The starting design was a 126-residue nanobody, modelled with all three of its binding loops (CDRs) against an HTH arsR-type domain-containing protein from Methanocorpusculaceae. Every structure and outcome here is a model's prediction, and none was measured.

Target: MTEQIFKALGDATRLRIVALLMQRELCVCEVMDCLDLSQPNASRHLTILKNAGVLSGRKQAQWAYYKISETFPEELYQYLSKTAPEIPGYAAAIERLHNSTAAEKCGCTHEEKKS

Starting nanobody: QVQLQESGGGLVMTGGSLRLSCAVSGRTSRIRAIAWFRQAPGKEREFVSGMIWLSEYTYSADSVKDRFTISRDKTKNTVYLQMNSLKPEDTAVYYCAAPRLLRPGSIPIPEEYDYWGQGTQVTVSS

Predicted structure:
């Protein structure tokens, strides 16, 4: 429902989470590290976004992973991709994502040992 | 469906430069990354350099990070690999590739990529 999507995106933290997930799939550990969130807080925001249809989730072993839902509206995706750099904290979160070792520390990499 | 086409390969002397291009077409709205791989005769395909599409953050193999630069032209949906200070060991077929889904730690892993170009030959002679 379009209303549910806008309500879910109407939060600064959730907009930052979406901006990160537009880069790639992330596990909860990576979201926590990039945004300096506790696990309960990160999980709450991710659940809100998933329930609204913005994200889809999966579990593999003990880890939850999230990506932008394939059913998320394409026009809204394009709008967010253009406006994401204007979100407060965007640049810092992206830099933390690309320099993060959180996935390795948590063991939530795709192959855990593949590299 | 994403289609990739490499160009710009050729013969060059040691110490020379080449710029490879990867034209990206098809359903490009959700591209997550483009990466360059190379394969020398008798060797496995190896990671060269990759770029996250939206942030333009780049990754490069240690063997090339001082000499090769990946970039893109947003107006043409084209990714470039600028190769400087070329050495004979850089001789290979170069491929650009894109994944359907970019997972944690997957950028240098060729098995994580679903769309591949046909390759362009780079030959570095002494």

Numbering is sequential along each chain, with no antibody scheme. In CDR1, Ser29, Arg30 and Arg32 lay around the target's Glu74 and Tyr77. In CDR2, Ile52, Leu54, Ser55 and Tyr57 covered a helical patch including target Met22, Gln23 and His98. CDR3 residues 101 to 104 ran past target Arg24 and Glu25 toward His110. Each mutant was made from the best design so far.

## Mutant 1: position 55

Ser55 to Thr in CDR2 likely made a far poorer binder than the start. The serine had hydrogen-bonded to target Gln23 and His98, whereas the mutant could not be placed reliably. Threonine keeps the hydroxyl but adds a methyl group, which may have been awkward in this particular background.

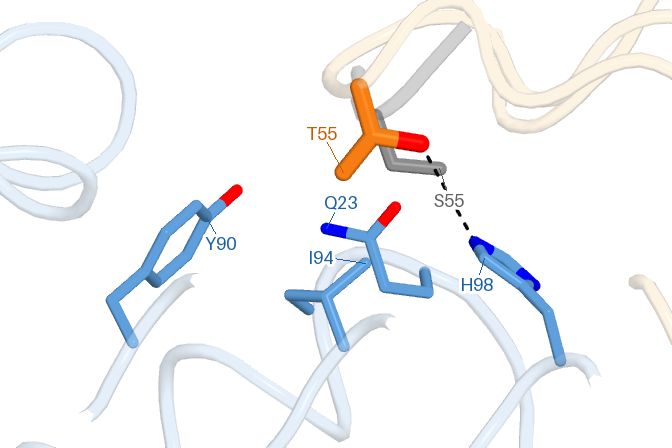
Ser55 to Thr, with the old side chain gray, the new one orange, and target Gln23, Tyr90, Ile94 and His98 blue. Throughout, dashed lines are the polar contacts of just the one model drawn; some don't hold up in repeat predictions, and the text doesn't count them.

## Mutant 2: position 102

With Leu102 to Trp introduced in CDR3, predicted affinity fell sharply. Leucine had rested against target Arg24 while its backbone hydrogen-bonded to that of Glu25. No dependable binding mode emerged with tryptophan, whose large ring may not suit such a close approach between backbones.

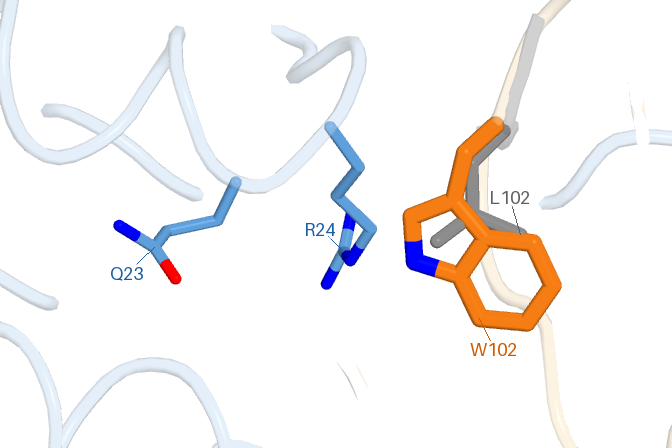
Leu102 to Trp, overlaid on the earlier pose beside target Gln23 and Arg24.

## Mutant 3: positions 57, 101 and 104

The expectation was that Tyr57 to Ser, Leu101 to Arg and Pro104 to Ser together greatly weakened binding. On the target, the tyrosine had contacted His98 and Asn99, the leucine Glu25 and Lys67, and the proline Glu30, Tyr65 and His110. The mutant's placement was uncertain, and no one change could be blamed.

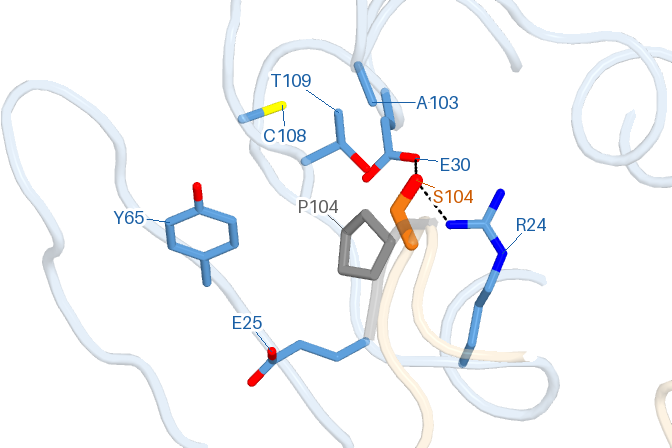
Pro104 to Ser, with target residues including Glu25, Glu30 and Tyr65.

## Mutant 4: position 57

Tyr57 to Ile in CDR2 seemed to leave predicted affinity about where it was. Isoleucine kept the packing against target His98 and reached Ile94, but lost the hydrogen bond to Asn99. Target His98 also gained contact with binder Tyr59, while losing its packing with Ile52 and its bond to Ser55. These shifts may have cancelled out, and the change was not kept.

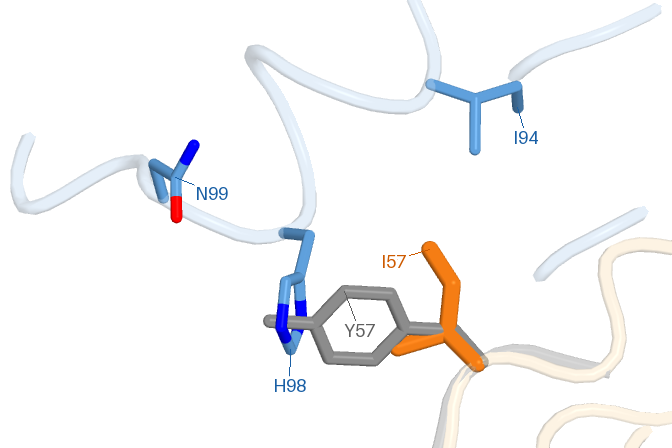
Tyr57 to Ile, near target Ile94, His98 and Asn99.

## Mutant 5: position 54

What Leu54 to Phe produced was much weaker predicted binding. This CDR2 leucine had nestled against target Met22 and Ser81, and the mutant had no convincing fit. Both side chains are hydrophobic, so size or shape was the more plausible problem.

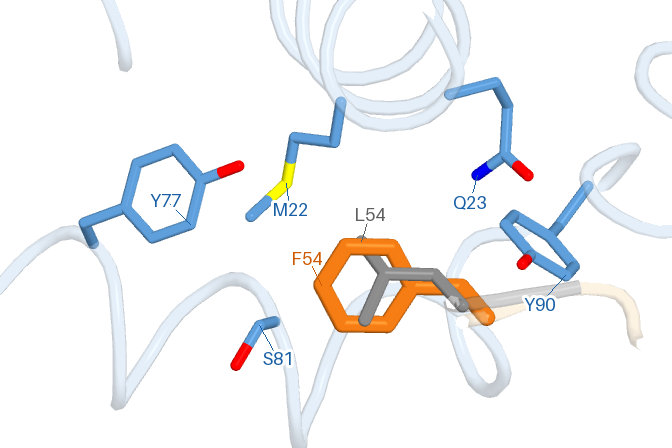
Leu54 to Phe, with target residues including Met22, Gln23 and Ser81.

## Mutant 6: positions 55, 57 and 101

Ser55 to Val, Tyr57 to Met and Leu101 to Phe likely gave a far poorer binder. They removed hydroxyls beside target Gln23, His98 and Asn99, and enlarged the side chain that had met target Glu25 and Lys67. Without a reliable complex, the contacts could not show which mattered.

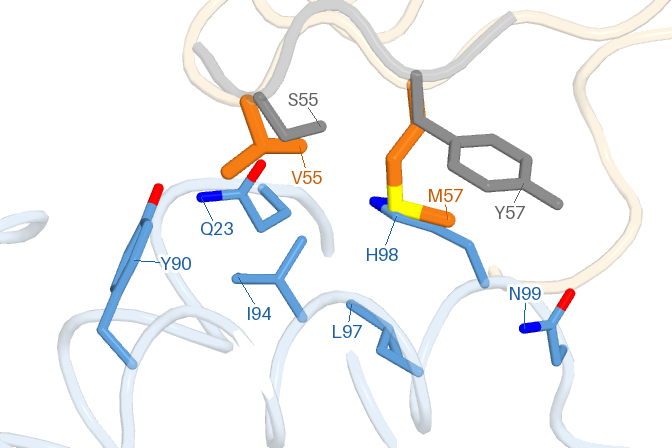
Ser55 to Val and Tyr57 to Met, superimposed on the earlier pose near target Gln23, Ile94, His98 and Asn99.

## Mutant 7: positions 52, 57 and 109

With Ile52 to Ser, Tyr57 to Ala and Ile109 to Thr introduced, computed affinity dropped steeply. The first two residues had both leaned on target His98, and Ile52 also on target Gln23, while Ile109 in CDR3 had no consistent partner. Smaller CDR2 side chains may have stripped away useful packing, though the mutant's placement was too doubtful to tell.

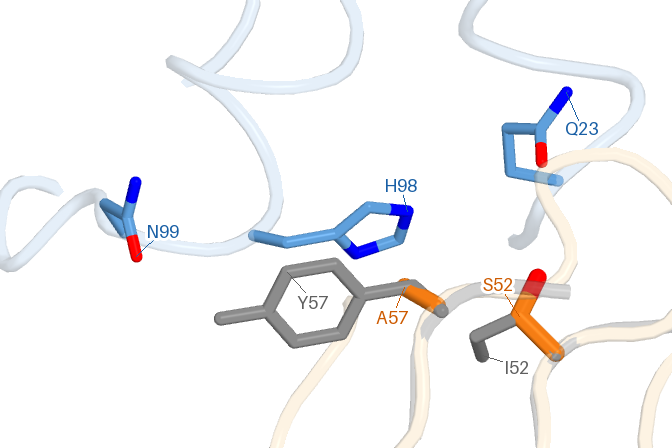
Ile52 to Ser and Tyr57 to Ala, overlaid on the earlier pose by target Gln23, His98 and Asn99.

## Mutant 8: position 102

The prediction was that Leu102 to Thr severely weakened binding. No clear arrangement replaced leucine's contacts with target Arg24 and Glu25. Shorter and more polar, threonine probably offered less surface to the hydrocarbon stretch of the arginine.

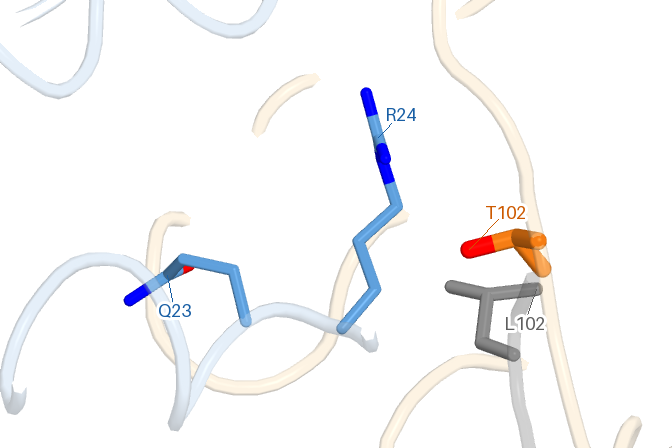
Leu102 to Thr, set onto the earlier pose beside target Gln23 and Arg24.

## Mutant 9: position 102

Leu102 to Ile appeared to leave modelled affinity far lower. Again, no trustworthy fit against target Arg24 and Glu25 emerged. Isoleucine matches leucine in size but branches nearer the backbone. With larger, smaller and equal-sized replacements all faring badly, leucine's particular shape seemed to matter.

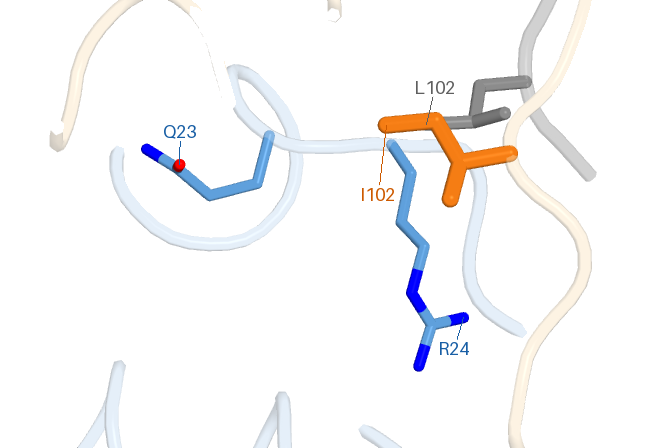
Leu102 to Ile, next to target Gln23 and Arg24.

## Mutant 10: position 52

What Ile52 to Leu yielded in CDR2 was weaker predicted binding. Isoleucine had sat against target Gln23 and His98, and moving the branch may have disturbed that fit, though the new contacts were uncertain. The start remained the best design so far.

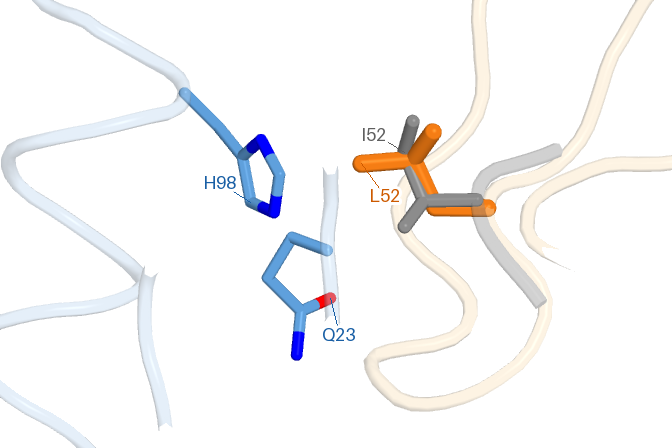
Ile52 to Leu, beside target Gln23 and His98.

## Mutant 11: position 29

Ser29 to Val in CDR1 likely made a better binder, which became the best design so far. Serine's hydrogen bond to target Glu74 gave way to packing against Glu74 and Gln78, whose methylene groups could suit a small hydrophobic neighbour. Binder Arg27 took over the Glu74 salt bridge from Arg30. Farther off, binder Arg103 lost its hydrogen bond to target His110 and neared the similarly charged Lys113, so the effects were not purely local.

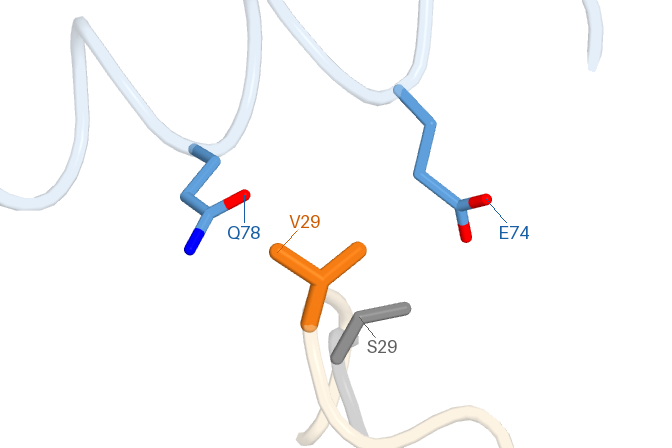
Ser29 to Val, with target Glu74 and Gln78.

## Mutant 12: position 32

With Arg32 to Phe introduced in CDR1, predicted affinity rose, and Phe32 was carried forward with Val29. Arginine had hydrogen-bonded to target Tyr77. The ring instead lay against target Met22, Gln23 and Arg24, perhaps benefiting from carrying no positive charge near that arginine. Binder Arg30 reclaimed the salt bridge to target Glu74 from Arg27, while binder Val29 left target Gln78 and binder Arg103 drew away from target Lys113.

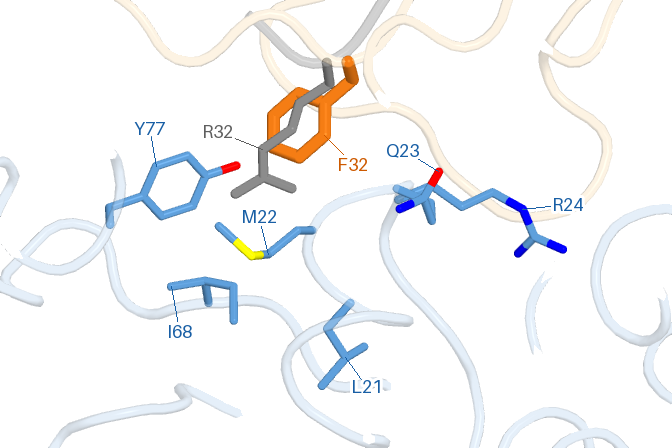
Arg32 to Phe, with target residues including Met22, Gln23, Arg24 and Tyr77.

## Mutant 13: positions 54, 101 and 104

Leu54 to Pro, Leu101 to Phe and Pro104 to Leu were expected to weaken binding greatly. The original residues had supplied packing around target Met22, Lys67 and Tyr65, respectively, and the mutant found no reliable seat. Proline restricts the backbone, so adding one to CDR2 and removing one from CDR3 could have reshaped either loop.

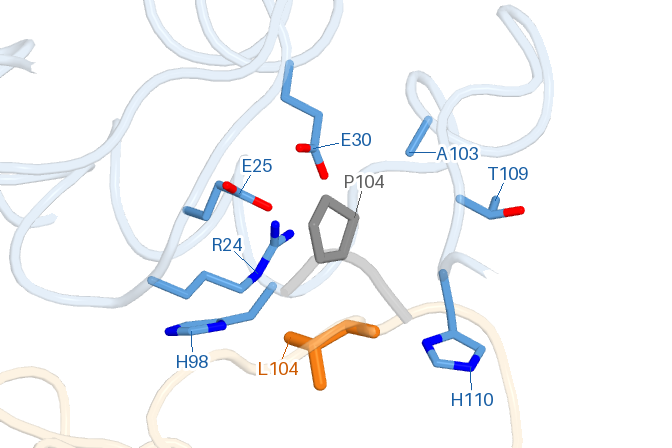
Pro104 to Leu, overlaid on the earlier pose near target Glu25, Glu30, Thr109 and His110.

## Mutant 14: positions 32, 59 and 103

Phe32 to Tyr, Tyr59 to Lys and Arg103 to Tyr seemed to leave computed affinity much lower. Binder Tyr32 retained target Met22 and Gln23 but lost Arg24, and binder Lys59 lacked the hydrogen bond its predecessor had made to target His98. Position 103 exchanged a positive charge near target Arg58 for packing against Glu25 and His110. Binder Pro104 shifted from target Glu30 to Arg24, and binder Thr28 met target Glu74. These mixed shifts did not explain so large a decline.

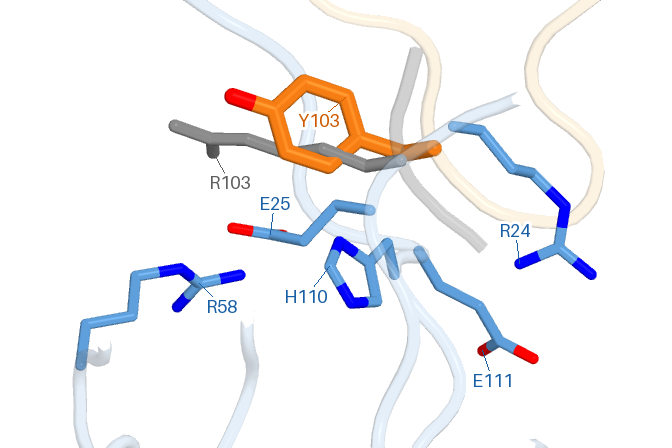
Arg103 to Tyr, with target residues including Glu25, Arg58 and His110.

## Mutant 15: position 105

What Gly105 to Tyr produced in CDR3 was weaker modelled binding. Glycine had only grazed target His110, and tyrosine merely brushed Thr109, His110 and Glu111. The contacts explained little, though the loop may have relied on glycine's backbone freedom.

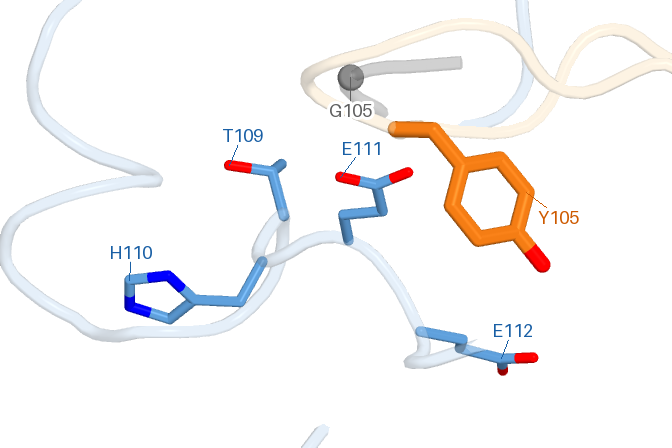
Gly105 to Tyr, near target Thr109, His110, Glu111 and Glu112.

## Mutant 16: positions 29, 32 and 55

Val29 to Ser, Phe32 to Gln and Ser55 to Thr likely improved on the best design so far, and all were kept. Valine had by then lost steady contact, whereas serine hydrogen-bonded to target Glu74 and touched Gln78. Glutamine gave up some of the ring's packing but stayed against target Gln23 and hydrogen-bonded to the Met22 backbone. Threonine lost the bonds to target Gln23, kept the one to His98 and packed against Ile94. Binder Ile52 also left target Gln23, and binder Tyr59 lost its bond to target His98.

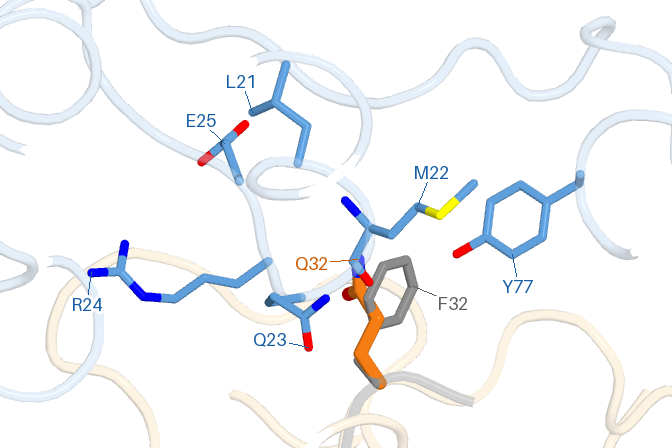
Phe32 to Gln, with target residues including Met22, Gln23, Arg24 and Tyr77.

## The final design

Mutant 16 was the best overall, predicted to bind far better than the start, with a confidently modelled interface.

Final nanobody: QVQLQESGGGLVMTGGSLRLSCAVSGRTSRIQAIAWFRQAPGKEREFVSGMIWLTEYTYSADSVKDRFTISRDKTKNTVYLQMNSLKPEDTAVYYCAAPRLLRPGSIPIPEEYDYWGQGTQVTVSS

Its only net changes were Arg32 to Gln and Ser55 to Thr. It therefore differed from the much poorer mutant 1 only at position 32, suggesting that Thr55 could be accommodated once glutamine replaced that arginine.

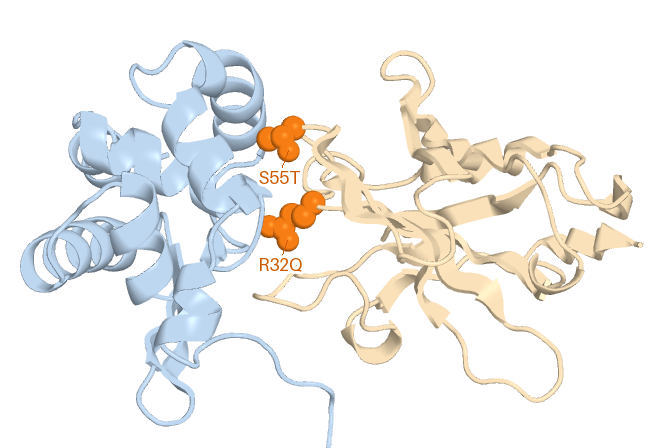
The final complex, with the target pale blue, the binder pale orange, and the changed side chains Gln32 and Thr55 as orange spheres.

## What this target wants

The predictions favored a binder that engaged target Met22 through Glu25 with all three loops. In CDR1, they preferred uncharged glutamine or phenylalanine to arginine at position 32. Small residues suited position 29. Binder Arg30, never varied, paired with target Glu74, lay against Tyr77 and hydrogen-bonded to the backbone of Ser69 and Phe72.

In CDR2, they favored Ile52 against target His98 and Leu54 against target Met22 and Ser81. Position 55 carried a small hydroxyl side chain, with threonine's fate depending on the background, and position 57 accepted tyrosine or isoleucine. In CDR3, they strongly favored Leu102 beside target Arg24 and Glu25. Binder Leu101 and Pro104 supplied flanking packing, but were only changed in combinations.

The predictions argued against aromatic bulk at binder positions 54, 102 and 105, against swapping leucine and isoleucine at 52 or 102, and against using Thr55 with Arg32 still in place.